# Antibody Fv variants against an ASCH domain-containing protein

The target was an ASCH domain-containing protein from Candidatus Yanofskybacteria.

Target sequence: MANKTLILRFCSRDRKNFLEVKRGEKWVETRAAIERYAQIKKGDKLIFVCGRERLSKVVKRVAIHKSIQALFKKYKIKDVMPWVKTLTEVRNAYHSYSGYDAKIKKLGLIAWELK

Starting Fv: VH: DVQLQESGPSLVKPSQTLSLTCSVTGDSISSGFWSWIRKFPGNRLEYMGYVGENDDTGYNPSLKSRISITRDTSKNQYYLDLNSVTTEDTATYYCANDDFDYWGQGTLVTVSA VL: DIVLTQSPATLSVTPGNSVSLSCRASQSIDTELHWYQQKSHESPRLLIKAASTLLSGIPSRFSGSGSGTDFTLSINSVETEDFGMYFCQQVDLLPFTFGGGTKLEIK

Backbone model:
Amino acid sequence: MANKTLILRFCSRDRKNFLEVKRGEKWVETRAAIERYAQIKKGDKLIFVCGRERLSKVVKRVAIHKSIQALFKKYKIKDVMPWVKTLTEVRNAYHSYSGYDAKIKKLGLIAWELK
Amino acid sequence: DVQLQESGPSLVKPSQTLSLTCSVTGDSISSGFWSWIRKFPGNRLEYMGYVGENDDTGYNPSLKSRISITRDTSKNQYYLDLNSVTTEDTATYYCANDDFDYWGQGTLVTVSA
Amino acid sequence: DIVLTQSPATLSVTPGNSVSLSCRASQSIDTELHWYQQKSHESPRLLIKAASTLLSGIPSRFSGSGSGTDFTLSINSVETEDFGMYFCQQVDLLPFTFGGGTKLEIK
Repeated sequence: MANKTLILRFCSRDRKNFLEVKRGEKWVETRAAIERYAQIKKGDKLIFVCGRERLSKVVKRVAIHKSIQALFKKYKIKDVMPWVKTLTEVRNAYHSYSGYDAKIKKLGLIAWELK
Repeated sequence: DVQLQESGPSLVKPSQTLSLTCSVTGDSISSGFWSWIRKFPGNRLEYMGYVGENDDTGYNPSLKSRISITRDTSKNQYYLDLNSVTTEDTATYYCANDDFDYWGQGTLVTVSA
Repeated sequence: DIVLTQSPATLSVTPGNSVSLSCRASQSIDTELHWYQQKSHESPRLLIKAASTLLSGIPSRFSGSGSGTDFTLSINSVETEDFGMYFCQQVDLLPFTFGGGTKLEIK
């Protein structure tokens, strides 16, 4: 069985998030658990792309959480979003992505541990 | 202006190792990912793999353990080694950058006894 | 592996007419799809990246659309230099597979 390698491309607006993964500050990556992301299992590789920079990380653990609240029962905010301090700011960040509230309610949040 | 150029033998015998070099000018291979692709007779394209920063590699599972992609940043070159070739490995081999906007001209490699 | 199915396999067109080429992915790849032109004895030429982004220097008669699994390359008012092979490539999940191609030829 061959491990999967998925490419996660960041636009320039999201470069801060890319750098936080690179520095190890953000060690939990999350997405709404759509099919494209739900296929990724423990041992699979994620390649983070920002401009000309590429960063490879192996997924150490994966789980789907039913809600933002459930996710943050397991993880500290700084491990997922080092630039925010409060759960209200977390909700605002997820809301800023088109359609994410509905996707999270329907599918949950997948969390990938990168270390 | 970025240029990639493949070099190596045009004829390889079955069971031998196919070894190709991609020489890059106009950009540094020390960053980004650098790819090998081949085109079979009959116009089928196959992505083979890449080498990138910190010598990270990712290979097409169809090539299993036969493939090795390496680099030498001091020469600004990267390499393809394909072991135990058969006539099914006859193809035009291309190198390309990670955005796929720059390709080499391609080199035909024939595997024949 | 993600399979890309291109249709039609061959498309015959009189210059000046418009055409659409299809690429269908076996699973969602969001917009992570590239389109190429390849003429005889040449390297592939990237036309469109990320489903719809036209590369600098590519004529504006080329356009791309689609997301998820269904993608289209459109050529408005085909010119004689447009004849050749067209390939799609997904760049979402390794290996970055290619479609089987559509041959665009003069009618």

All structures were modeled, and every statement about binding is a prediction from those models, not a measurement. Numbering is sequential along each chain, with H: and L: marking the heavy and light chains and target residues left unprefixed.

In the starting design, the first baseline, CDR-L3 lay along a target strand, with backbone hydrogen bonds from L:D92 to I7 and from L:L94 to T5. Acidic side chains met the surrounding basic residues: L:D30 and L:D92 paired with R36, L:E32 with R9, H:D56 with K45, H:D27 with R52, and H:D98 and H:D99 with R54. H:F33 and H:Y50 rested against I47.

1. With H:D27L, L:L93V and L:L94F, predicted association with the target deteriorated sharply. No reliable pose emerged. H:D27L removed the charge that had paired with R52, while the CDR-L3 mutations reshaped leucines that had lain against L6 and Q39 (L:L93) and T5 (L:L94). Any of these could have contributed.

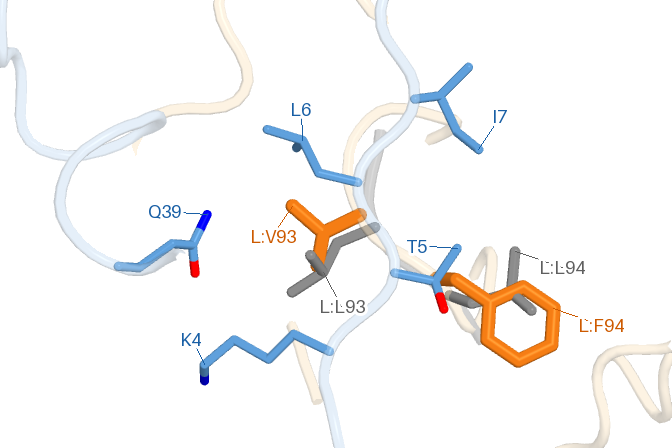
L:L93V and L:L94F laid onto the earlier pose near T5, L6 and Q39, with old side chains gray, new ones orange and target residues blue. Only one of the repeated predictions is pictured each time, with dashes for its possible hydrogen bonds; some don't hold up in repeat predictions, and the text doesn't count them.

2. The H:S31E, H:D56H and L:D92Y variant was predicted to bind much more weakly. It could not be placed with confidence. H:S31 had only grazed R52, but H:D56 and L:D92 had formed salt bridges to K45 and R36. Neither histidine nor tyrosine supplies a negative charge, which may explain the loss.

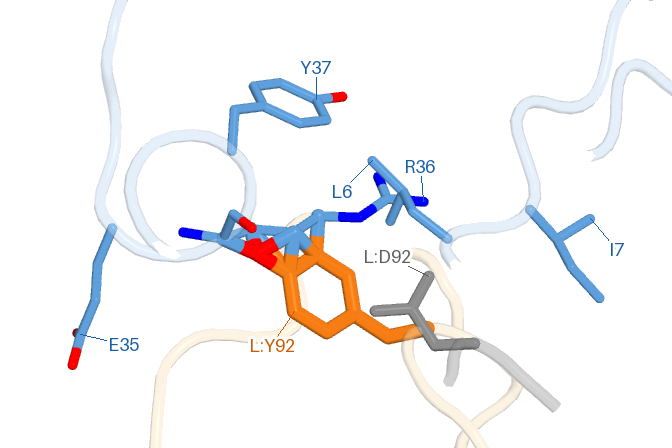
L:D92Y with target L6, I7, R36 and Y37.

3. Modeling placed H:F33I, H:Y50L, L:S28A and L:L93I far below the baseline. The pose was uncertain. The mutations removed both aromatic rings from I47, along with the H:Y50 hydrogen bond to K45, so poorer coverage of that strand was a possible cause. L:S28 had been marginal to R36, and the effect of moving the side-chain branch at L:93 could not be separated.

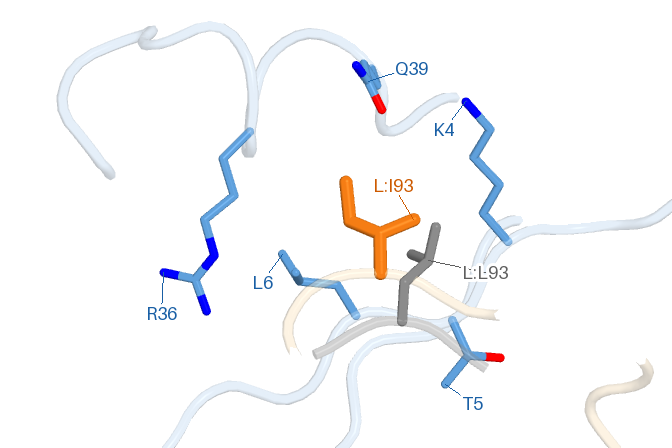
L:L93I with target T5, L6 and Q39.

4. With L:S28D and L:V91I, predicted association improved, and both mutations entered the baseline. L:I91 kept valine's backbone hydrogen bond and packing with R9. L:D28 only brushed I34 and R36, though its charge may have suited this basic surface. The contacts did not clearly explain the gain, since H:Y50 lost its bond to K45, L:D92 its packing on R36, and L:L93 its packing on Q39.

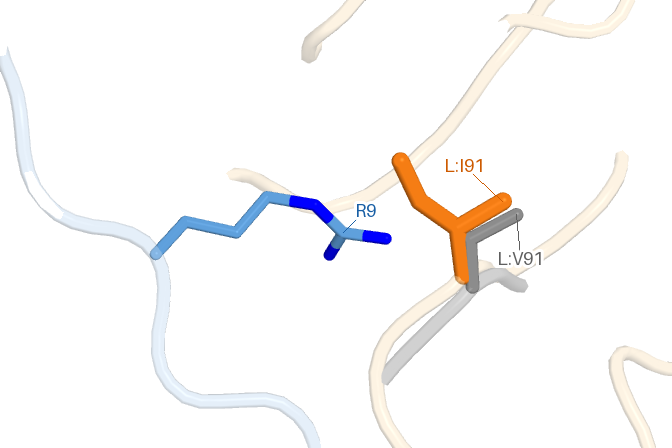
L:V91I with target R9.

5. The H:D56L, L:D30G and L:D92Y variant was expected to bind far more weakly than the new baseline. No dependable pose was found. The mutations stripped away the salt bridge to K45 and the pair to R36, probably leaving those positive charges poorly compensated.

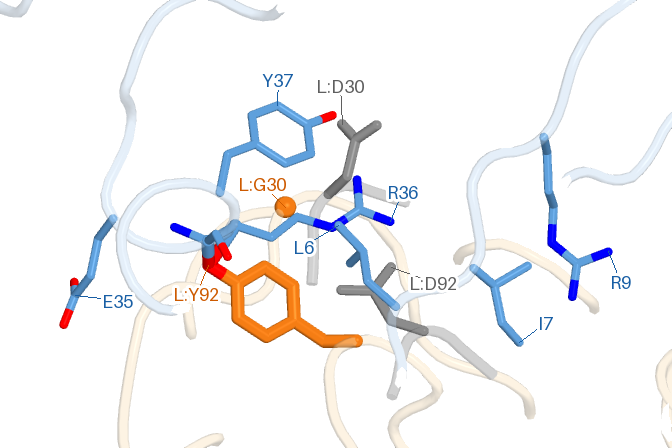
L:D92Y and L:D30G with target I7, R9 and R36.

6. L:D30G, L:E32D, L:I91V and L:L93N together fell far below the baseline in predicted binding. The pose was unresolved. Glycine gave up a salt bridge to R36, aspartate shortened the reach toward R9, and valine restored the smaller residue beside it. Asparagine put a polar amide where leucine had met L6, plausibly a poor match for that greasy side chain.

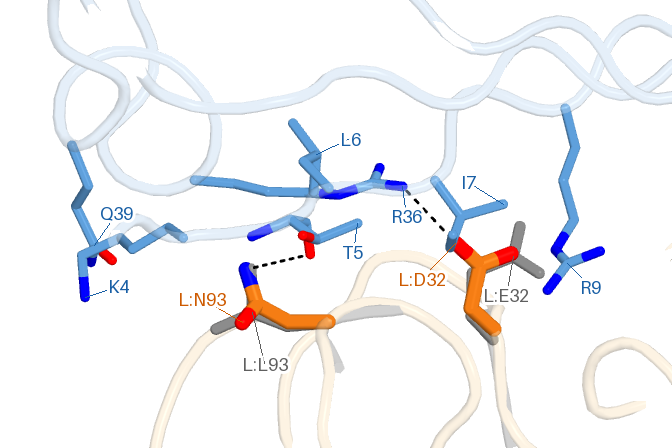
L:L93N and L:E32D with target L6, R9 and Q39.

7. With H:F33V, L:E32Q and L:L93F, modeled association improved, and this variant became the baseline. L:F93 reached Q39 and I40 as well as L6, which leucine had covered. H:V33 kept R54 but lost I47, L:Q32 exchanged the R9 salt bridge for a hydrogen bond, and L:Q27 lost its bond to Q39. The ring's wider packing was the likeliest benefit, although it was not tested alone.

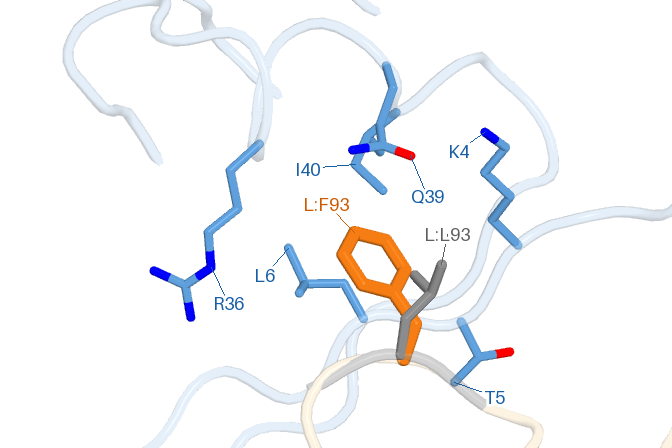
L:L93F with target L6, Q39 and I40.

8. The H:D56L and L:F93D variant was predicted to bind much less strongly. Its placement was unreliable. It removed the acid facing K45 and put a carboxylate where the ring had covered L6, Q39 and I40. Burying a charge among nonpolar side chains is costly, so either mutation could have been responsible.

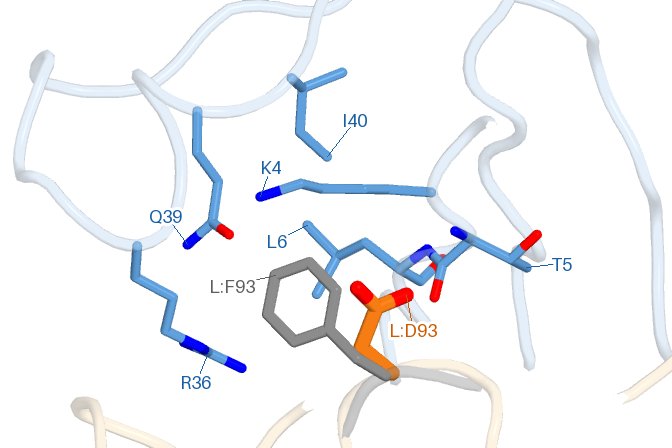
L:F93D laid onto the earlier pose near target L6, Q39 and I40.

9. The prediction for H:V33F, H:T57I, L:D30G and L:D92W lay far below the baseline. No trustworthy pose resulted. H:V33F restored the starting ring, and H:T57 had bonded to K45 through its backbone, which isoleucine could in principle retain. Suspicion fell more on the aspartates beside R36, where L:D30 had packed and L:D92 had formed a salt bridge.

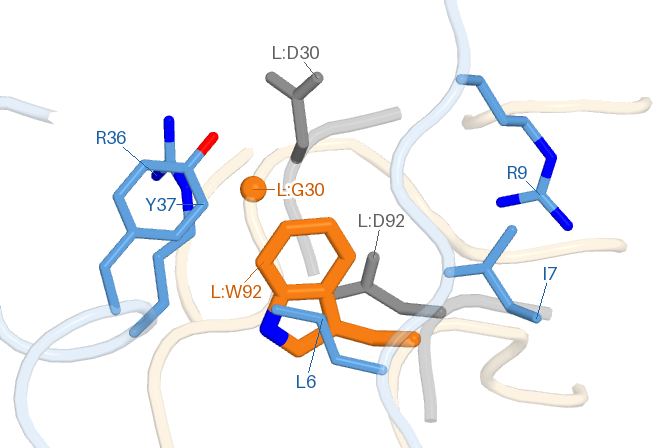
L:D92W and L:D30G with target I7, R9 and R36.

10. With H:Y50W, H:D56S, L:D92L and L:F93L, predicted association deteriorated greatly. H:W50 still rested on I47, but H:S56 lost the K45 salt bridge and the hydrogen bond to target S56. L:L92 kept the backbone bond to I7 and packed against L6 and R36 without a charge pair, while L:L93 retreated to L6 alone. A new L:D28 salt bridge to R36 and the restored L:Q27 bond to Q39 apparently did not make up the difference.

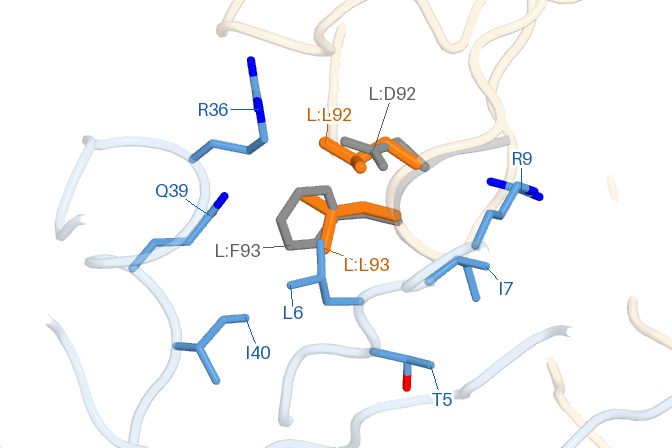
L:D92L and L:F93L with target L6, R36, Q39 and I40.

11. The H:D56Y, H:D98G, L:D30Y and L:L94Y variant was computed to bind far more weakly. Modeling did not settle on a credible pose. Salt bridges to K45 and R54 were forfeited, and bulky tyrosines replaced the residues against R36 and T5. Lost charge and crowding were both plausible causes.

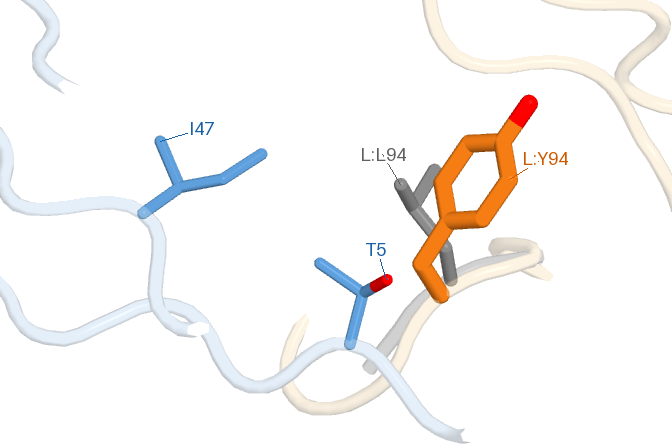
L:L94Y with target T5 and I47.

12. Modeling placed H:S31R, H:V33W, H:D56S and H:G58D above the baseline, and all were carried forward. H:S56 made no stable contact, but H:D58 took over the K45 salt bridge from a position that had offered none. This suggested that K45 needed an acidic partner, though not necessarily at H:56. H:W33 spanned I7, I47 and R54, where valine had reached only R54, and H:Y50 lost its contact with I47. The formerly unengaged H:31 gained a backbone hydrogen bond to R52, at the price of bringing like charges close. L:F93 also picked up T5, and L:L94 picked up I7. No mutation could be credited individually.

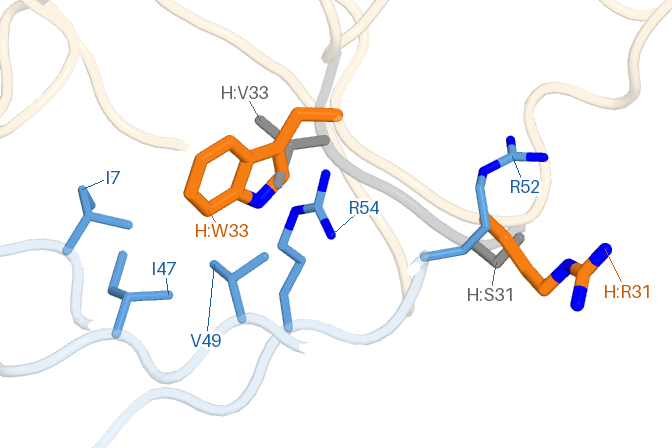
H:V33W and H:S31R with target I7, I47, R52 and R54.

13. With L:D30N and L:F93T, expected association dropped steeply. L:N30 still lay against R36 but lacked the salt bridge that aspartate made in this baseline. L:T93 only skimmed T5, L6 and I7, whereas phenylalanine had covered K4, T5, L6, Q39 and I40. Both the lost charge and the lost bulk probably mattered.

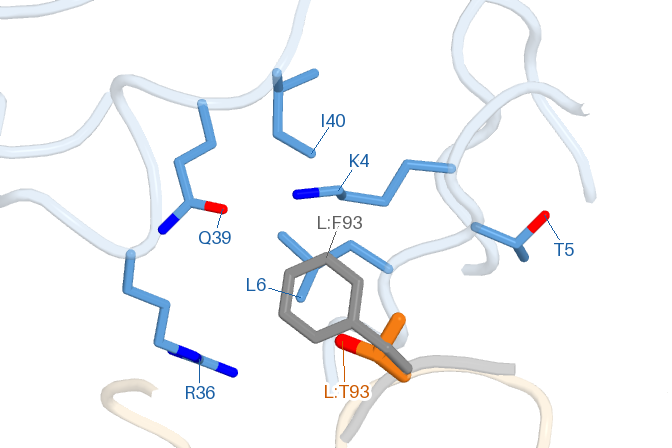
L:F93T with target K4, T5, L6, Q39 and I40.

14. The L:I91V and L:L94W variant was predicted to bind more weakly. L:V91 preserved the R9 contacts, and L:W94 kept its backbone bond and packing with T5 but lost I7. H:W33 also lost I7, while L:F93 gave up K4 and T5 and gained R36. The large indole may have disturbed its neighbors, although a cost from valine could not be excluded.

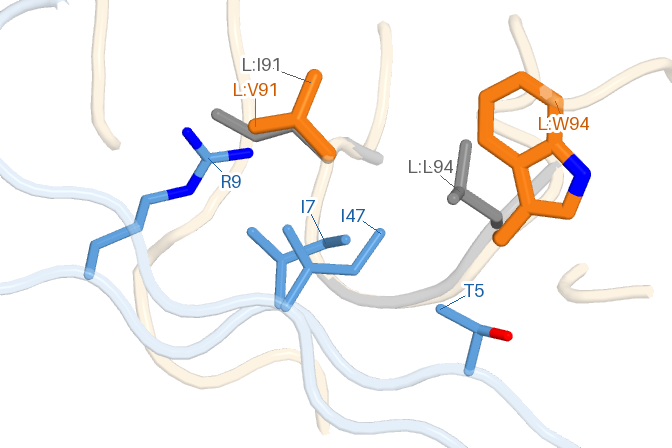
L:L94W and L:I91V with target T5, I7, R9 and I47.

15. H:S28I, L:D28T and L:I91Y together came out below the baseline in predicted binding. H:I28, like serine, scarcely reached R52. L:T28 contacted E35 as well as R36 but carried no charge, and L:Y91 engaged R9 as isoleucine had. L:F93 lost K4, T5 and I40, so the cost may have been indirect, through a shift in CDR-L3.

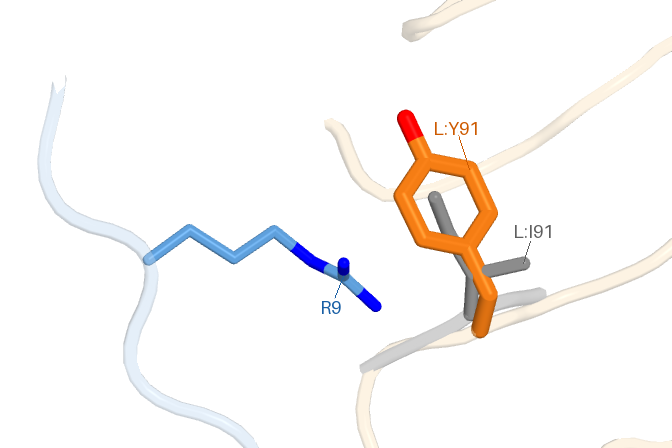
L:I91Y with target R9.

Variant 12 was the best design overall, with a confidently modeled interface and predicted binding far better than the start. Its net mutations were H:S31R, H:F33W, H:D56S, H:G58D, L:S28D, L:E32Q, L:V91I and L:L93F.

Final Fv: VH: DVQLQESGPSLVKPSQTLSLTCSVTGDSISRGWWSWIRKFPGNRLEYMGYVGENDSTDYNPSLKSRISITRDTSKNQYYLDLNSVTTEDTATYYCANDDFDYWGQGTLVTVSA VL: DIVLTQSPATLSVTPGNSVSLSCRASQDIDTQLHWYQQKSHESPRLLIKAASTLLSGIPSRFSGSGSGTDFTLSINSVETEDFGMYFCQQIDFLPFTFGGGTKLEIK

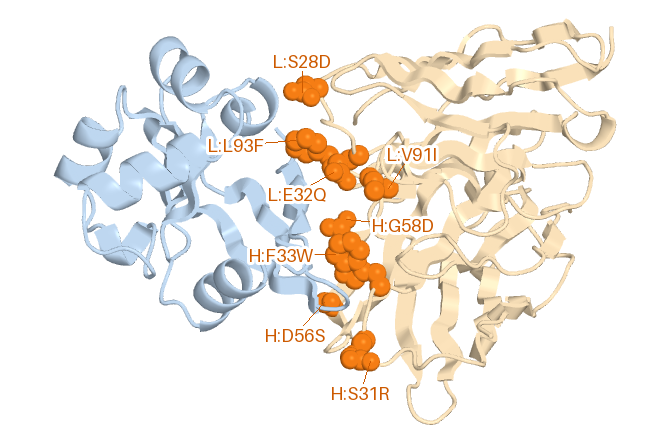
The final complex, with the target pale blue, the binder pale orange and side chains that differ from the start as orange spheres.

The predictions favored a binder that held the target's first strand through the CDR-L3 backbone and covered the adjacent nonpolar surface. That meant phenylalanine at L:93 over L6, Q39 and I40, tryptophan at H:33 across I7, I47 and R54, leucine at L:94, and isoleucine at L:91 against R9. Around this core they favored acids facing the basic residues: L:D30 and L:D92 at R36 with L:D28 nearby, H:D58 or H:D56 at K45, H:D27 at R52, and H:D98 at R54. A neutral hydrogen-bonding glutamine at L:32 was acceptable for R9.

Although mutations were only tested in groups, the predictions argued against neutralizing L:D30 or L:D92, leaving K45 without an acid, putting small or polar residues at L:93, and placing aromatic rings at L:94.